Student: The target is a secretion system C-terminal sorting domain-containing protein from the Bacteroidota/Chlorobiota group: MTAEIAMEEAYRLRAYPNPVQQRATVELAVKERQEGQGRLYDVLGRRVATLHSGPLPAQELRRLRLDASATGLVSGTYFLRVTGEDFVATEQMTVVR

The starting nanobody, numbered sequentially, is: EVQLQASGGGLVQPGGSLRLSCAASGIIIKLNVMSWYRQAPGKQREVVATILSEKQTPYQDSVEGRFTISRDMAKNTVYLQMNSLKPEDTAVYFCNAEDGSYKFVDYWGQGTQVTVSS

Structure prediction before any mutation:
Amino acid sequence: MTAEIAMEEAYRLRAYPNPVQQRATVELAVKERQEGQGRLYDVLGRRVATLHSGPLPAQELRRLRLDASATGLVSGTYFLRVTGEDFVATEQMTVVR
Amino acid sequence: EVQLQASGGGLVQPGGSLRLSCAASGIIIKLNVMSWYRQAPGKQREVVATILSEKQTPYQDSVEGRFTISRDMAKNTVYLQMNSLKPEDTAVYFCNAEDGSYKFVDYWGQGTQVTVSS
Repeated sequence: MTAEIAMEEAYRLRAYPNPVQQRATVELAVKERQEGQGRLYDVLGRRVATLHSGPLPAQELRRLRLDASATGLVSGTYFLRVTGEDFVATEQMTVVR
Repeated sequence: EVQLQASGGGLVQPGGSLRLSCAASGIIIKLNVMSWYRQAPGKQREVVATILSEKQTPYQDSVEGRFTISRDMAKNTVYLQMNSLKPEDTAVYFCNAEDGSYKFVDYWGQGTQVTVSS
């Protein structure tokens, strides 16, 4: 589900809860329409999941779901990385299983 | 046509230092996940260091504190500074770029040999 928002910043990225046990929500928005990717990486920087790949509409807040069991995540530190056409945003996430 | 040119390997004594370089063309390194991997004879290729962002540069435990991954955006080049080298660091080192676009494609450079020996 998405919701229209007004934003001054070029992007927003939040993930909660952190620590995550079973499921987390990843909130993502961009000021201008662009292609983007949202991916999850482990402590070694290896890709373990892709949460989004494709267009991101301008000023629409997206809520993506991260399910630790479906993704096969074990307890540990992970990095959420979102890439747009000219920005990179990261969030550190802790999984407690 | 993506090209990754790794260089800077060589023979060094234990405790020595080397700096590896990976010059990239055909991609913008800021938008790609850039990594160094290594492969010792008879072993599987393993990730050594990764740049996920300016703030997130994870390392393999065995090299943390000794190796530093960095990048120069103007030269579109990634580096691996390797200090306090040990015989266990002997391997072929490879540069890797993960496609930061919507395609699921990794790019690999030619390897550069690092040999740590007395």

Where do they meet?

Tutor: On target strands bearing Q37, R39, Y41, F79, R81, T83 and T90, and loops including V43 to R47 and E85 to D86. All structures and effects here are computed, and no experiment confirms them. Each trial mutates the template, the best nanobody so far, and is compared with it.

Student: In CDR2, L52 lies against target Y41, G45, F79 and R81. What does L52I do?

Tutor: It is predicted to impair binding. Isoleucine loses G45, and neighboring binder residues let go of target T90. Branching nearer the backbone probably fits less well.

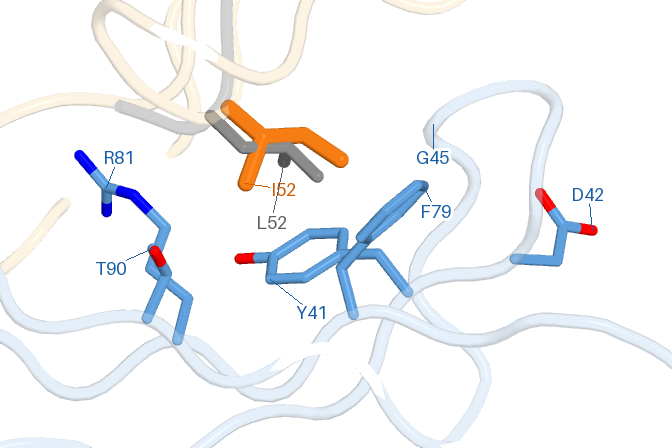
L52I near target Y41, F79 and R81, with the old side chain gray, the new orange and target residues blue. These views use one predicted model apiece and draw its polar contacts as dashes; only those that persist from model to model count as bonds in the text.

Student: And L31H, in CDR1? The leucine touches target T83, E85 and D86.

Tutor: This is predicted to diminish binding. Histidine hydrogen-bonds to the E85 backbone but leaves T83 and D86, apparently a poor trade.

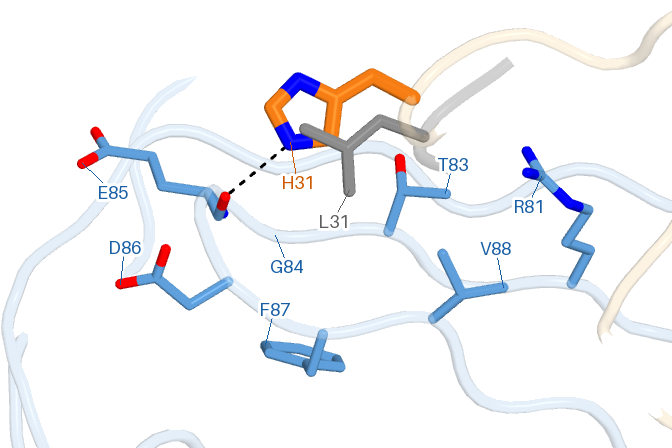
L31H near target T83, E85 and D86.

Student: Next come S53T and Y102F. Binder S53 hydrogen-bonds to target T90, while Y102, in CDR3, grazes target E35, Q37 and S53.

Tutor: Together they are predicted to impair binding greatly. F102 rests on E35, and T53 touches T90 without the hydrogen bond. That loss may matter, but either mutation could be responsible.

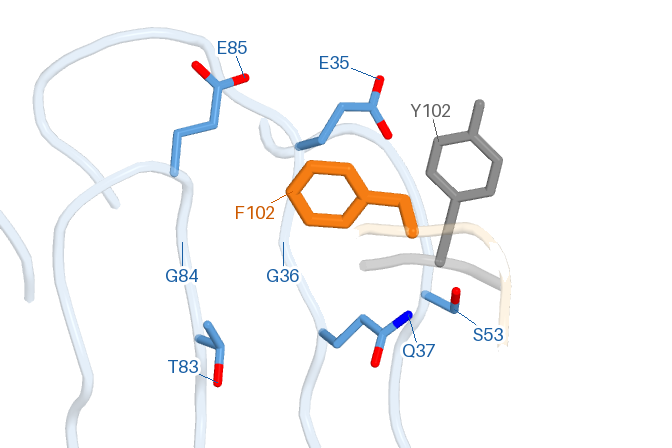
Y102F near target E35, Q37 and S53.

Student: What about D99L with G100S? D99's backbone bonds to target R39, and G100 skims Q37 and T83.

Tutor: Predicted binding is essentially unchanged, so the template stays. L99 keeps the backbone bond, which needs no particular side chain. S100 hydrogen-bonds to target R81 without evident net benefit.

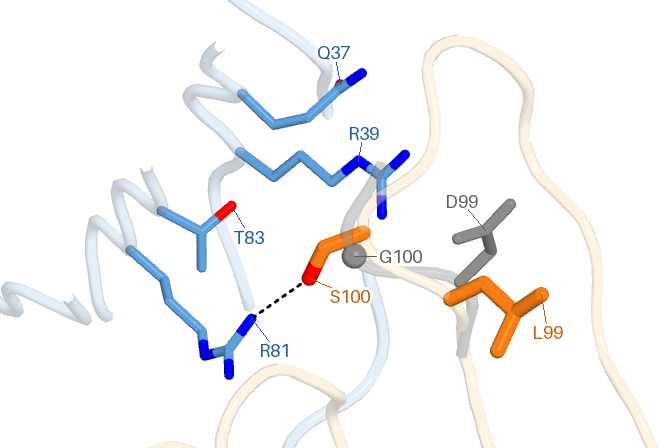
D99L and G100S near target R39, R81 and T83.

Student: N32 brushes target R81, and V33 sits against Y41 and R81. How do N32D and V33T fare?

Tutor: They are predicted to diminish binding sharply, and no reliable placement emerges. A hydroxyl may disturb valine's nonpolar contact, though the aspartate could equally be at fault.

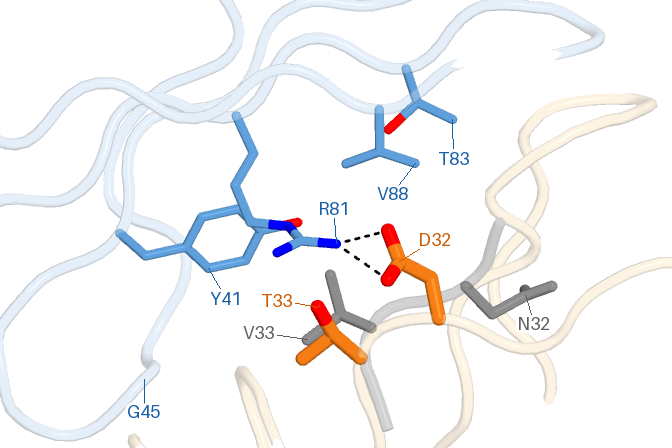
N32D and V33T near target Y41 and R81.

Student: And Y102S with F104A? Y102 only skirts the target, while F104 leans on target R47.

Tutor: The pair is predicted to improve binding and becomes the template. Both small residues make only glancing contact, and binder S101 loses its bond to target Q37. The contacts don't explain the gain.

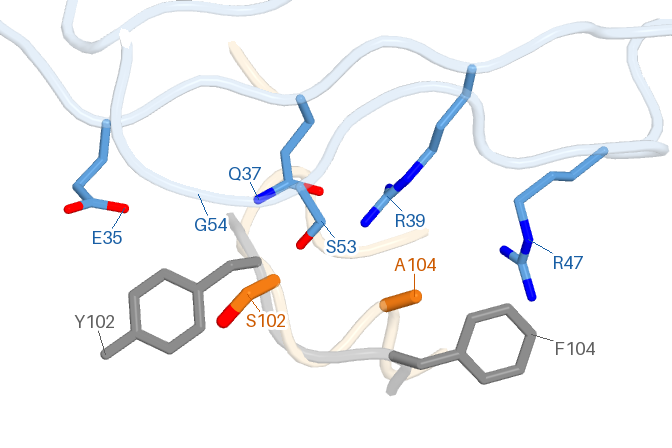
Y102S and F104A near target Q37, R39 and R47.

Student: Now K55H and E98V. K55 hardly reaches target T90; E98 forms salt bridges with target R39 and R47 and hydrogen-bonds to Y41.

Tutor: These are predicted to impair binding severely. H55 has no stable contact, and V98 merely brushes R47. Removing the acid between the arginines is the likelier cause, though it isn't tested alone.

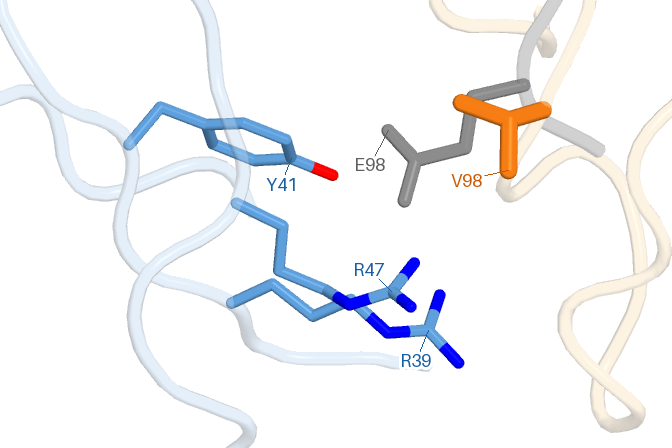
E98V near target R39, Y41 and R47.

Student: What does L52H do, at the leucine between target Y41, F79 and R81?

Tutor: It is predicted to diminish binding greatly, leaving the nanobody's position uncertain. A polar ring probably suits this largely nonpolar spot badly.

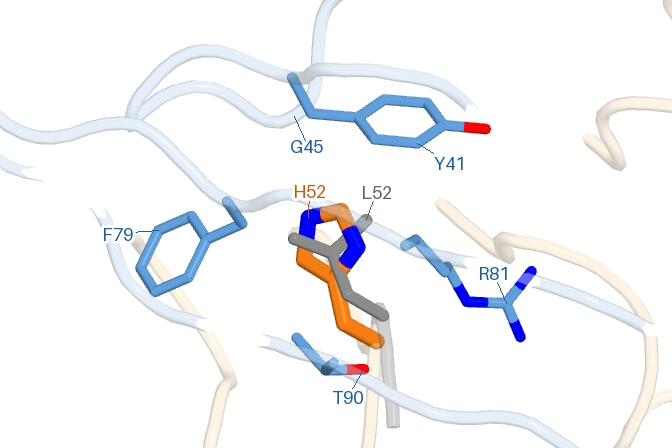
L52H near target Y41, F79 and R81.

Student: How about N32S with P58L? N32 lies near target R81, and P58, in CDR2, touches L44 and F79.

Tutor: That combination is predicted to boost binding and is carried forward. L58 adds target V43, and the backbones of binder L31 and S32 bond to R81, although binder S53 leaves T90. Broader hydrophobic coverage and the backbone bonds could both contribute.

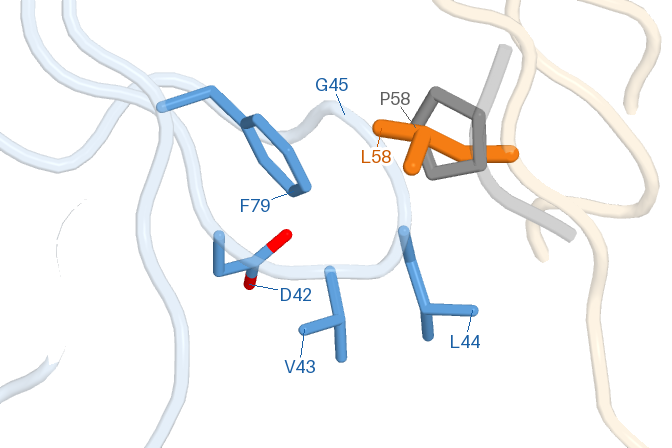
P58L near target V43, L44 and F79.

Student: Then L58E and E98W, replacing the leucine on target V43, L44 and F79 and the glutamate between R39 and R47?

Tutor: They are predicted to impair binding heavily, with no dependable pose. One puts charge on a hydrophobic patch and the other removes the arginines' partner; either might suffice.

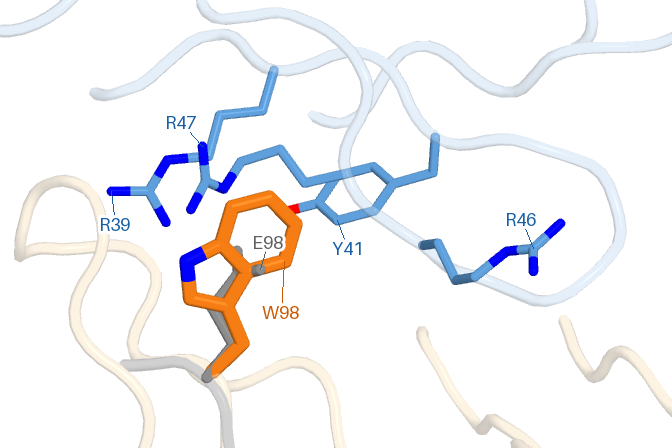
E98W overlaid on the template's pose, near target R39, Y41 and R47.

Student: In the template, T50 hydrogen-bonds to target L44's backbone, and S102's backbone bonds to target S53. What of T50M with S102Y?

Tutor: The two are predicted to diminish binding. Both bonds vanish, though M50 still touches target G45. Methionine lacks threonine's hydroxyl, and tyrosine may be too bulky, but their effects can't be separated.

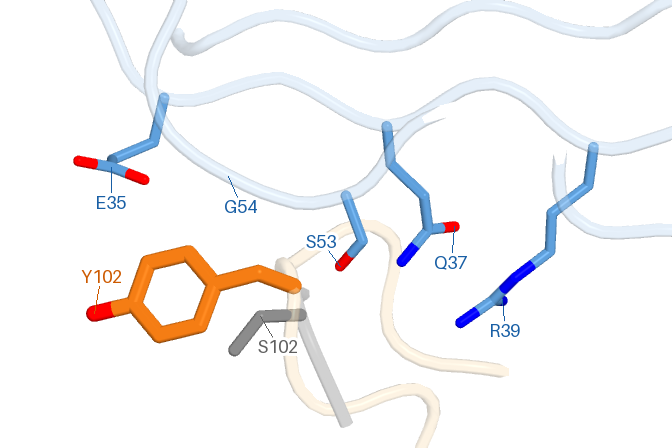
S102Y near target E35, Q37 and S53.

Student: I29, in CDR1, has no lasting target contact. What does I29V do?

Tutor: It is predicted to leave binding about the same and isn't kept. Valine also stays clear of the target, which probably explains why.

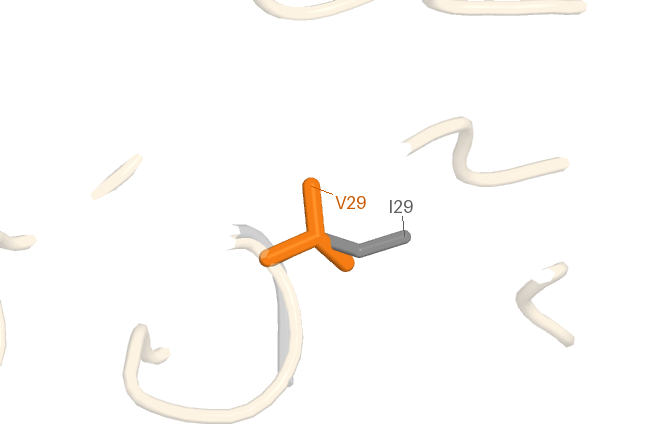
I29V, with no target residue close enough to draw.

Student: And G100D? The glycine lightly touches target Q37, R39 and T83.

Tutor: This mutation is predicted to improve binding and joins the template. D100's backbone bonds to Q37, and binder S53 regains its bond to T90. Negative charge may suit the nearby arginines, although D100 shows no salt bridge.

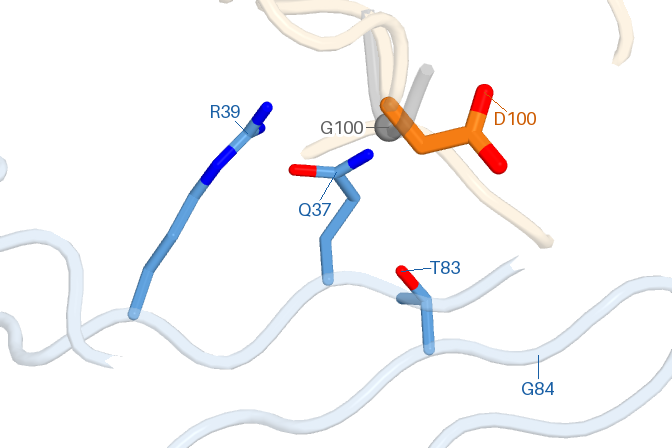
G100D near target Q37, R39 and T83.

Student: What about L52M with L58F? Both leucines touch target F79, with L52 also on Y41 and R81, and L58 on V43 and L44.

Tutor: The pair is predicted to impair binding substantially. Both reach target G45, but M52 loses F79 and its backbone bond to R81, and binder K30, S32 and S53 lose hydrogen bonds. The new shapes may shift the nanobody.

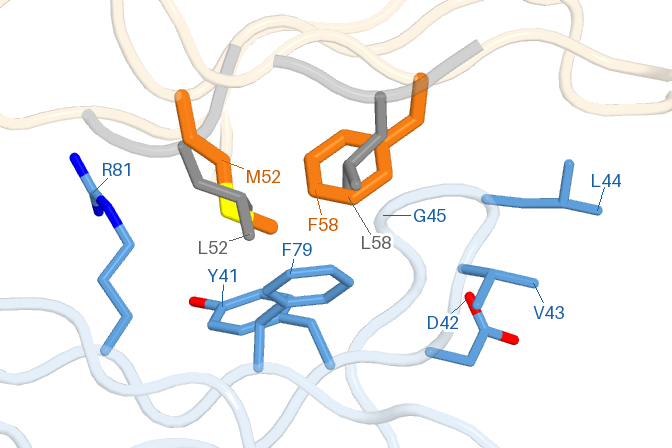
L52M and L58F near target Y41, L44 and F79.

Student: And L31A with L58M? L31 lies on target E85 and D86 and bonds through its backbone to R81; L58 covers V43, L44 and F79.

Tutor: These are predicted to diminish binding. M58 keeps its patch and adds G45, while A31 retains only the backbone bond. K30, S32 and S53 again lose hydrogen bonds. Alanine may be too short, but methionine could share the blame.

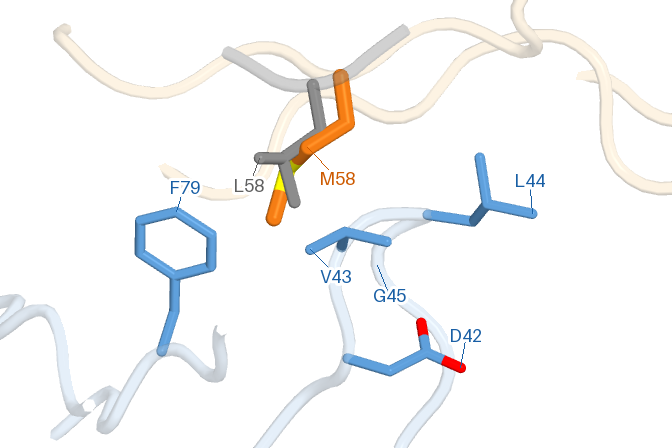
L58M near target V43, L44 and F79.

Student: What do L52F and L58K do, at the leucines that share target F79?

Tutor: They are predicted to impair binding drastically, and no trustworthy arrangement appears. The ring may crowd target Y41, or lysine's charge may be unwelcome beside L44.

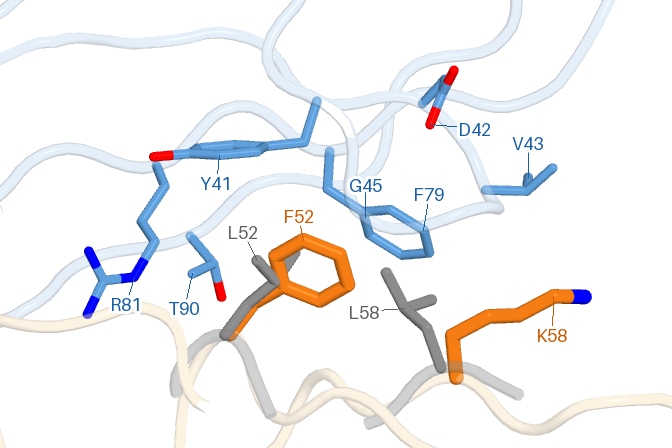
L52F and L58K near target Y41, V43 and F79.

Student: Which design comes out best overall?

Tutor: The one carrying N32S, P58L, G100D, Y102S and F104A, which is predicted to bind far better than the start, with a confidently modelled interface: EVQLQASGGGLVQPGGSLRLSCAASGIIIKLSVMSWYRQAPGKQREVVATILSEKQTLYQDSVEGRFTISRDMAKNTVYLQMNSLKPEDTAVYFCNAEDDSSKAVDYWGQGTQVTVSS

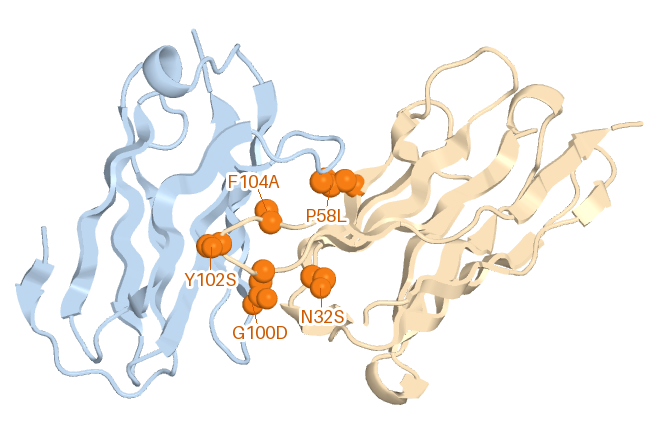
The final complex, target pale blue and binder pale orange, with side chains that differ from the start as orange spheres.

Student: So what does this target want from a binder?

Tutor: The predictions favor leucine at binder position 52, against target Y41, F79 and R81, and at 31, beside the E85 loop. Single mutations support both. Paired mutations suggest leucine at 58 for the V43, L44 and F79 patch, glutamate at 98 between R39 and R47, and, more tentatively, valine at 33 and small hydroxyl-bearing residues at 32, 50 and 53.

In CDR3 they favor aspartate at 100 and small residues at 102 and 104, with backbone bonds reaching target Q37 and R39. They argue against reshaping L52, putting histidine at 31 or charge at 58, and removing the acid at 98.